# Sequence variants of a minibinder against a YqzH-like protein

The target is a YqzH-like protein from Bacillaceae.

Target sequence: MDERWLQKQVRNCLRHYGYDEEMMPLSDNEWHSLCAHIAAAKEEHRGANVYELVHDAVYRFLTGA

Starting binder: SAEEIAEEIVLLPLDYRQAMRENGVPGWAIFRAEFNSLMERVRNEPSLSEQQKKDLIERAERFFKRARKVTKRKAAEAGEEMEEEENN

Computed backbone of the complex, before any changes:
């Protein structure tokens, strides 16, 4: 799964929560870690909707879950 | 409850944008008061572990610092003063 595509999906999700580009809450390491988590979750659950996996990962990141 | 806190944390950027939209630069004081209240509720939430509290506060403070920076820029561009004497 292309990390660049995943970062785009995460960015789109964060914009839905009201973050603009200047206020994005992730460091470079956190971008890589979040995308790696999503890719691993998709590999583990191949039938899962990727957009739901992205949303769940972002929500957990924001809420500390 | 932890769920109520999570929902409020998710809404922080929207609350900031609304405060600024409705009030301009003075909206910063309104948002700051709301943010500080939420952080106190996080610190006192019994259903969160200490690590969960630390993670939530650290992430929320990251947003707060960036929003403060954006607000300072807007204030400078408008020639307005931002109410900050009580902020660090």
């Amino acid at each position: 799964m292309d990390e660049r595509w995943l970062q785009k999906q995460v960015r789109n999700c964060l914009r839905h929560y009201g973050y603009d580009e200047e206020m994005m809450p992730l460091s470079d390491n956190e971008w890589h870690s979040l995308c790696a988590h999503i890719a691993a979750a998709k590999e583990e659950h191949r039938g899962a909707n990727v957009y739901e996996l992205v949303h769940d990962a972002v929500y957990r990141f924001l809420t500390g879950a | 409850s932890a769920e109520e806190i999570a929902e409020e944390i998710v809404l922080l950027p929207l609350d900031y944008r609304q405060a600024m939209r409705e009030n301009g630069v003075p909206g910063w004081a309104i948002f700051r008061a709301e943010f500080n209240s939420l952080m106190e509720r996080v610190r006192n939430e019994p259903s969160l572990s200490e690590q969960q509290k630390k993670d939530l506060i650290e992430r929320a403070e990251r947003f707060f610092k960036r929003a403060r920076k954006v607000t300072k820029r807007k204030a400078a561009e408008a020639g307005e003063e931002m109410e900050e004497e009580e902020n660090n």

Every structure and outcome described here is a computational prediction, and none is a laboratory measurement.

## 1. L14P+R17G

In the binder's first helix, L14 rests against target Y17 and G18, and R17 also touches G18. With L14P+R17G, predicted affinity decreases relative to the starting design, which remains the baseline. The candidate cannot be placed reliably on the target. Proline and glycine both tend to destabilize helices, so either could be responsible.

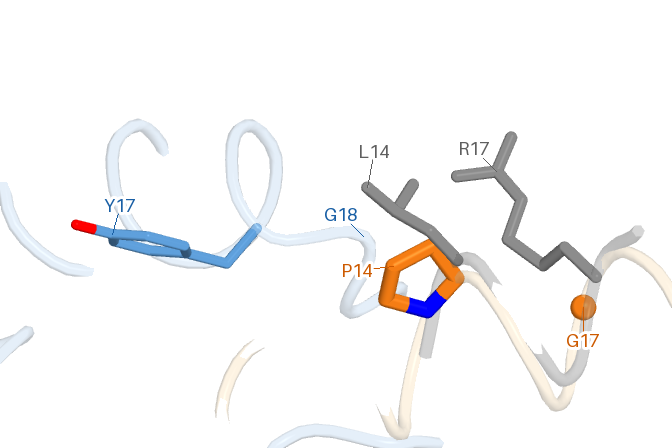
L14P+R17G near target Y17 and G18, with old side chains in gray, new ones in orange and target residues in blue. Each close-up shows one of several predicted models, with close polar atoms joined by dashes; the text follows the consensus of the predictions, so the two can differ.

## 2. F63L

Binder F63, in the third helix, lies against target Y19 and M23. If F63L is introduced, predicted binding is about the same, and the baseline stands. Leucine reaches both partners, suggesting that this contact does not require an aromatic ring.

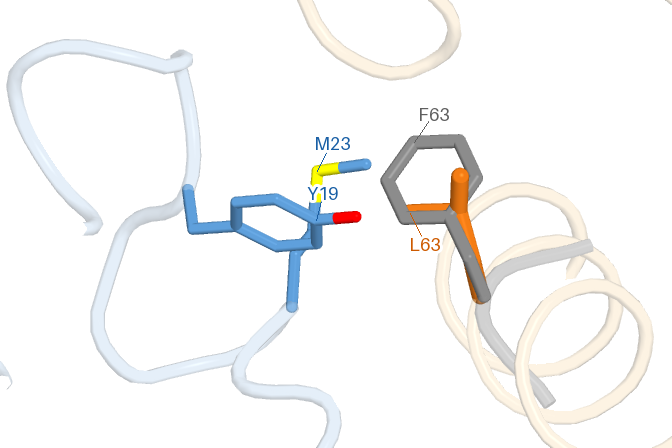
F63L beside target Y19 and M23.

## 3. P13I

The binder is changed by P13I, at a first-helix proline that meets target G18 and Y19. Predicted binding is impaired, and proline stays. No dependable bound arrangement emerges. The compact proline ring may fit this surface more closely than branched isoleucine can.

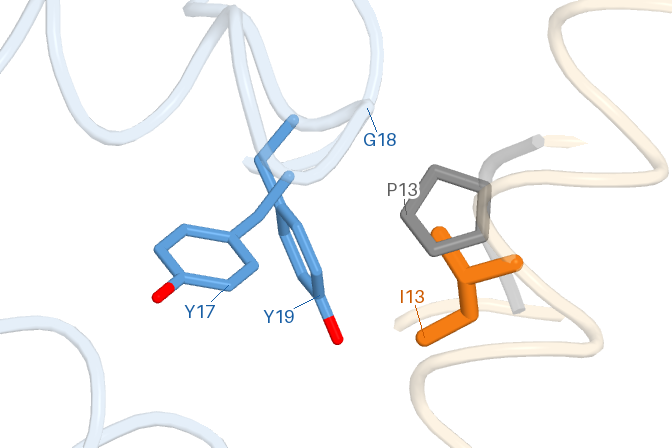
P13I with target Y17, G18 and Y19.

## 4. A67R

A67R replaces a third-helix alanine that only grazes target M23. Modelled affinity falls below the baseline, and the change is dropped. The binding geometry becomes uncertain, possibly because a long, charged side chain is hard to accommodate beside the methionine.

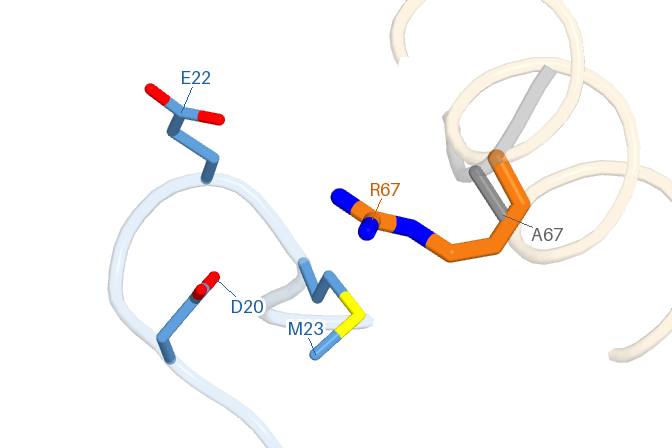
A67R near target D20, E22 and M23.

## 5. R59F+R62Y

In the third helix, binder R59 touches target F61 and hydrogen-bonds to its backbone, while binder R62 bonds to the backbone of target P25 and forms a salt bridge with E30. If R59F+R62Y is introduced, binding is predicted to weaken, so both arginines remain. The complex is no longer well defined. Neutral aromatic rings probably cannot replace these polar interactions, although the two changes are not separated here.

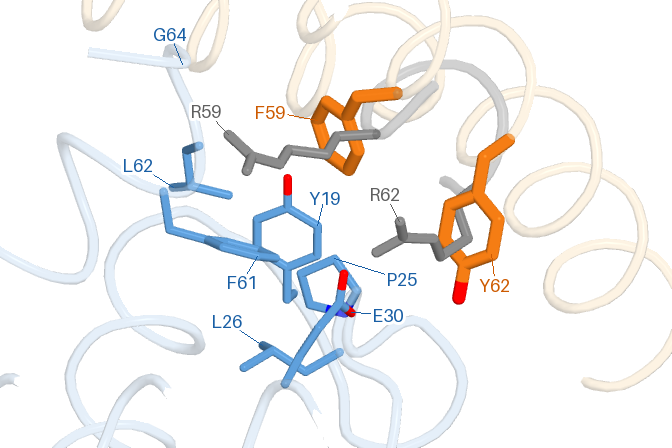
R59F+R62Y laid onto the baseline's pose, with target residues including P25, E30 and F61.

## 6. A78L

The binder is changed by A78L, at a third-helix site with no persistent target contact. No net effect on binding is predicted, and alanine is retained. Leucine likewise finds no partner, consistent with a position outside the interface.

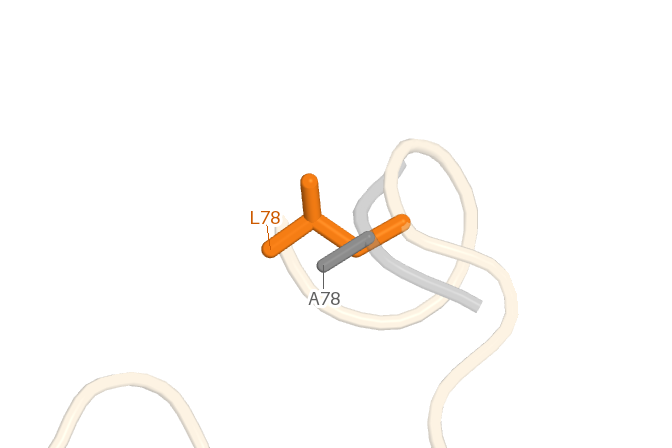
A78L, with no target residue near enough to draw.

## 7. Y16L+A67L

Binder Y16 presses on target M23 from the first helix, and binder A67 brushes it from the third. For Y16L+A67L, computed affinity is lower than that of the baseline, which is kept. The candidate has no reliable placement. Losing the tyrosine ring, crowding position 67, or both may spoil the fit around the methionine.

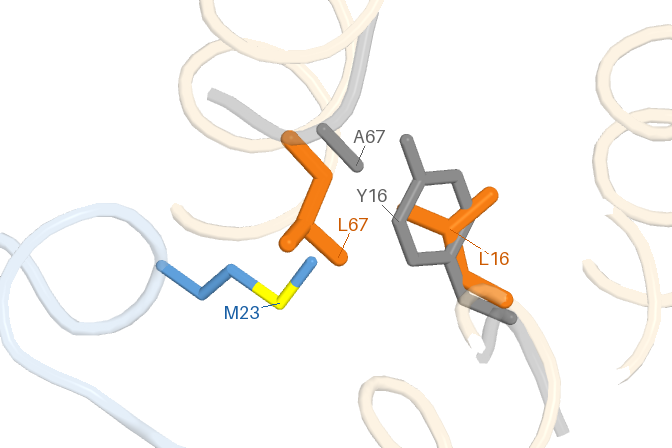
Y16L+A67L around target M23.

## 8. F63Y

F63Y adds a hydroxyl to the binder ring that contacts target Y19 and M23. If it is introduced, expected binding is essentially unchanged, and phenylalanine stays. Tyrosine keeps both contacts, and binder A67 now settles against target M23 without evident benefit. Like leucine, tyrosine appears to supply enough nonpolar surface.

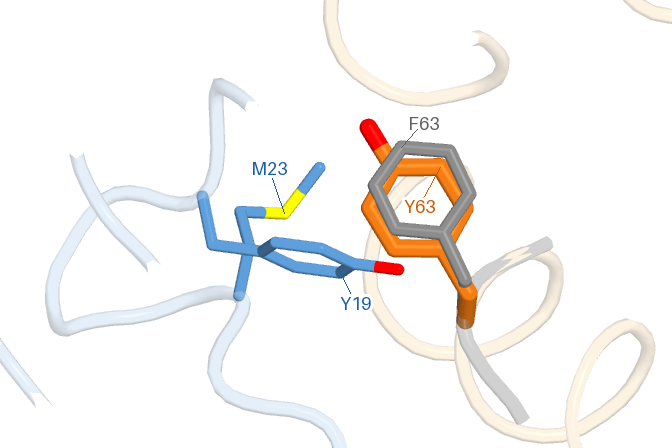
F63Y beside target Y19 and M23.

## 9. L14F+R17K

The binder is changed by L14F+R17K, where leucine touches target Y17 and G18 and arginine touches G18. A large enhancement of predicted binding follows, and this candidate becomes the baseline.

F14 keeps the leucine's partners, while K17 hydrogen-bonds to the backbone of target G18 and forms a salt bridge with D20. Binder R62 also gains contact with target L26. Glycine leaves the target's backbone accessible, which may suit both a flat ring and a hydrogen-bond donor, but neither change can be credited alone.

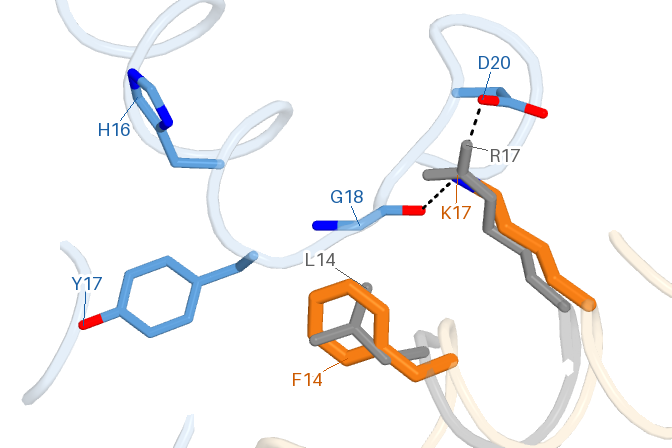
L14F+R17K with target H16, Y17, G18 and D20.

## 10. L56S

L56S replaces a third-helix leucine that sits against target T63. Predicted affinity drops far below the new baseline, and the change is discarded. Serine hydrogen-bonds to the backbone of T63, while binder R62 loses its contact with target L26. The new bond apparently does not compensate for the lost hydrophobic packing.

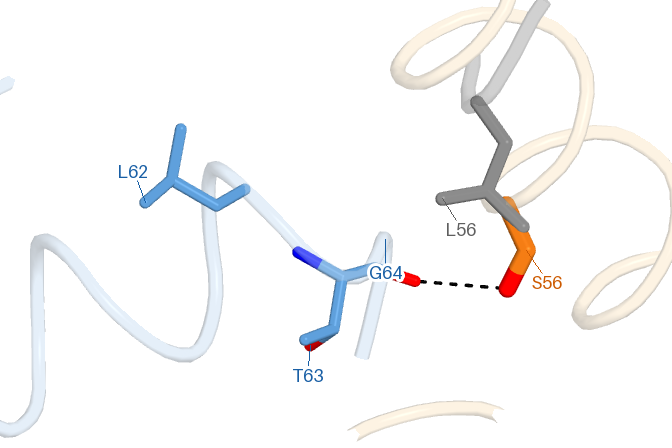
L56S near target L62, T63 and G64.

## 11. E84D

Binder E84 lies in a loop near the chain's end and has no lasting contact with the target. If E84D is introduced, modelled binding stays about level, and the baseline holds. Aspartate preserves the charge and also stays clear of the target, which probably explains the result.

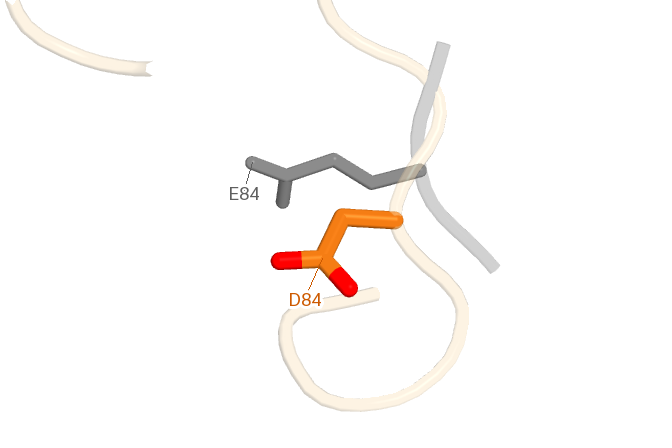
E84D, with no target residue within drawing range.

## 12. L11K

The binder is changed by L11K, at a first-helix position that does not consistently touch the target. Predicted binding is enhanced, and the change joins the baseline. Lysine makes no steady contact either, so direct contacts do not explain the gain. Removing an exposed hydrophobic group or adding positive charge toward an acidic site might contribute.

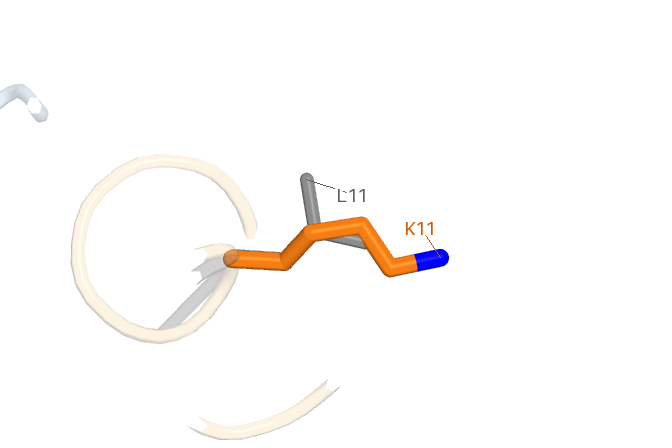
L11K, with no target residue close enough to show.

## 13. R62N

In the current baseline, binder R62 lies along target P25, L26 and S27, hydrogen-bonds to the P25 backbone and pairs with E30. With R62N, computed affinity decreases sharply, and arginine is retained.

Asparagine only skims target P25 and E30. Binder R59 also loses a salt bridge to E30, and binder A67 and V70 lose their packing against target M23. The length and charge of arginine therefore seem to help seat much of the third helix.

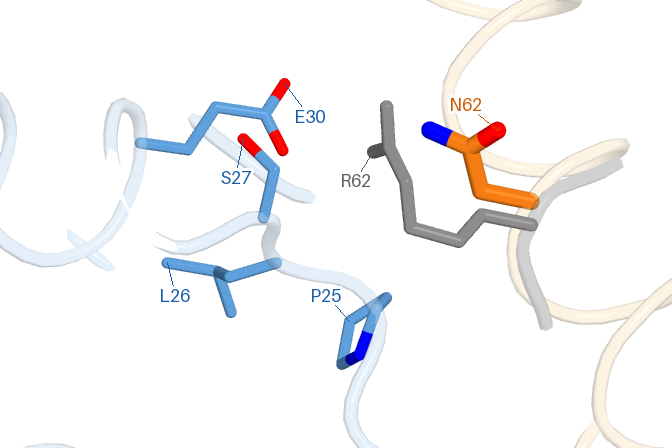
R62N with target P25, L26, S27 and E30.

## 14. R59M

Binder R59 pairs with target E30, contacts F61 and hydrogen-bonds to the F61 backbone. If R59M is introduced, the prediction is a severe impairment of binding, and the baseline is kept.

Methionine preserves the packing on target F61 but makes neither polar interaction. Binder R62 stops packing against target P25 and L26, and binder R66 loses its bond to the L26 backbone. A long side chain thus appears insufficient without the charged, hydrogen-bonding tip.

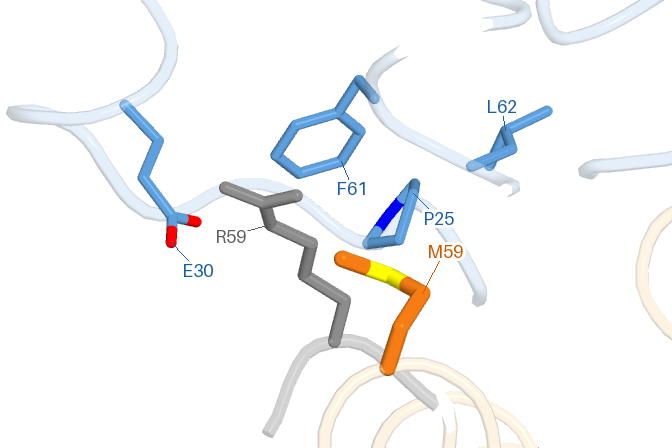
R59M with target P25, E30, F61 and L62.

## 15. L56I

The binder is changed by L56I, at a leucine that now touches target T63 and G64. Predicted binding improves, making this candidate the baseline. Isoleucine keeps both partners, and binder I9 gains contact with target L62. Branching closer to the backbone may let the first and third helices fit more snugly against this part of the target.

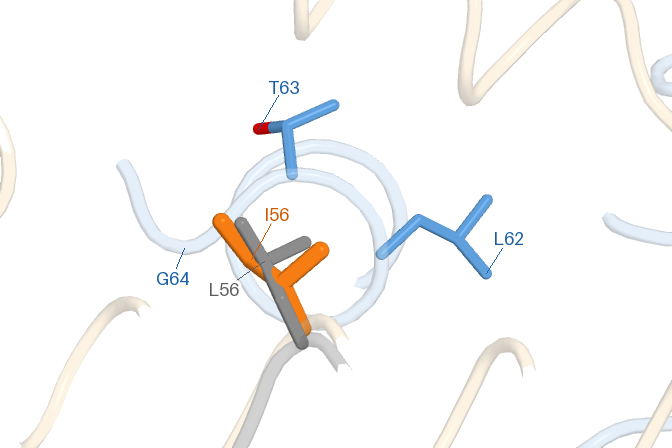
L56I near target L62, T63 and G64.

## 16. R62M+F63G

R62M+F63G replaces the arginine that engages target P25, L26, S27 and E30, together with the ring that covers target Y19 and M23. Expected affinity is far lower than the baseline's, and neither change is kept.

Methionine makes only glancing contact with target P25 and E30, and glycine has no stable partner. Binder R66 gains packing on target M24, but binder I9, R59 and A67 lose their respective interactions with target L62, E30 and M23. Lost charge, lost nonpolar surface and a more flexible helix could all contribute.

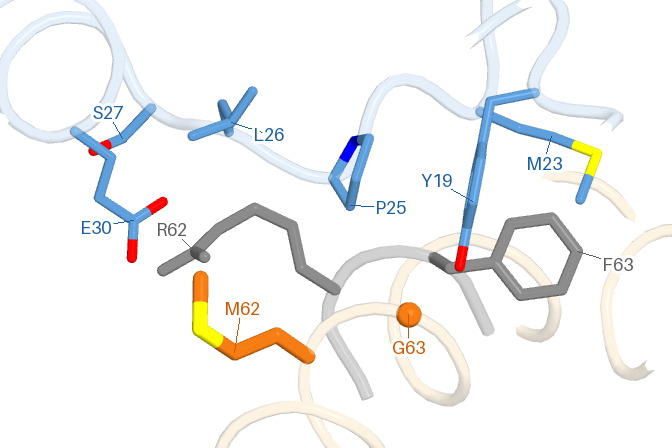
R62M+F63G with target residues including Y19, M23, P25 and E30.

## 17. K17Q

Binder K17 bonds to the backbone of target G18 and forms a salt bridge with D20. If K17Q is introduced, little change in binding is predicted, and lysine stays. Glutamine keeps the backbone bond, although the salt bridge and the contact of binder A67 with target M23 are lost. The charge pair therefore seems dispensable and is unlikely to be the main source of the gain in candidate 9.

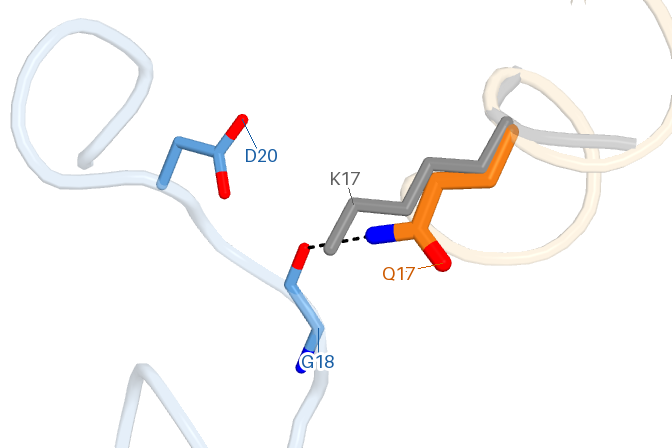
K17Q beside target G18 and D20.

## 18. I56Q

The binder is changed by I56Q, at the isoleucine resting on target T63 and G64. A large predicted loss of binding follows, and isoleucine remains.

Glutamine touches target T63 and bonds to its backbone. However, binder I9 loses contact with target L62, binder Q52 loses its bond to the backbone of target G64, and binder R59 no longer pairs with target E30. As with serine, a polar group seems a poor substitute for hydrophobic fit here.

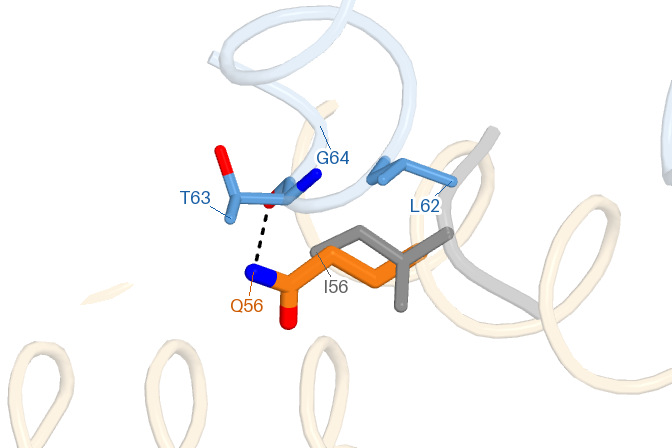
I56Q near target L62, T63 and G64.

## Final design and interface requirements

The best design carries L11K+L14F+R17K+L56I. Its predicted binding is far better than that of the starting design, and its interface is modelled with confidence.

Final binder: SAEEIAEEIVKLPFDYKQAMRENGVPGWAIFRAEFNSLMERVRNEPSLSEQQKKDIIERAERFFKRARKVTKRKAAEAGEEMEEEENN

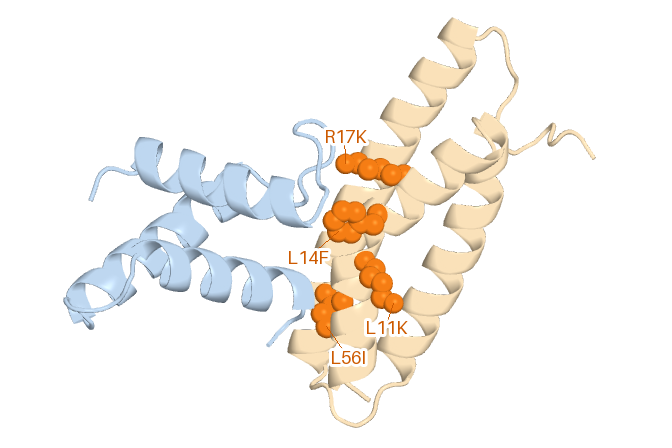
The final complex, with the target in pale blue, the binder in pale orange and side chains that differ from the start as orange spheres.

On the binder's third helix, the predictions favor arginines at 59 and 62, which pair with target E30 and bond to the target backbone. They favor a hydrophobic residue at 56 against target T63 and G64, with isoleucine ahead of leucine. Binder position 63 accepts phenylalanine, leucine or tyrosine over target Y19 and M23.

On the first helix, they favor proline at 13, and phenylalanine at 14 combined with lysine or glutamine at 17 to bond to the backbone of target G18. Lysine is preferred to leucine at 11, for reasons the contacts leave open. Binder A6, I9, V10, Q52, R66, V70 and R73 also contact the target but are not varied, while the changes at 78 and 84 have little predicted effect.

The predictions argue against polar residues at binder position 56, neutral replacements at 59 or 62, isoleucine at 13 and arginine at 67. They also disfavor L14P+R17G, Y16L+A67L and R62M+F63G, each assessed only as a pair.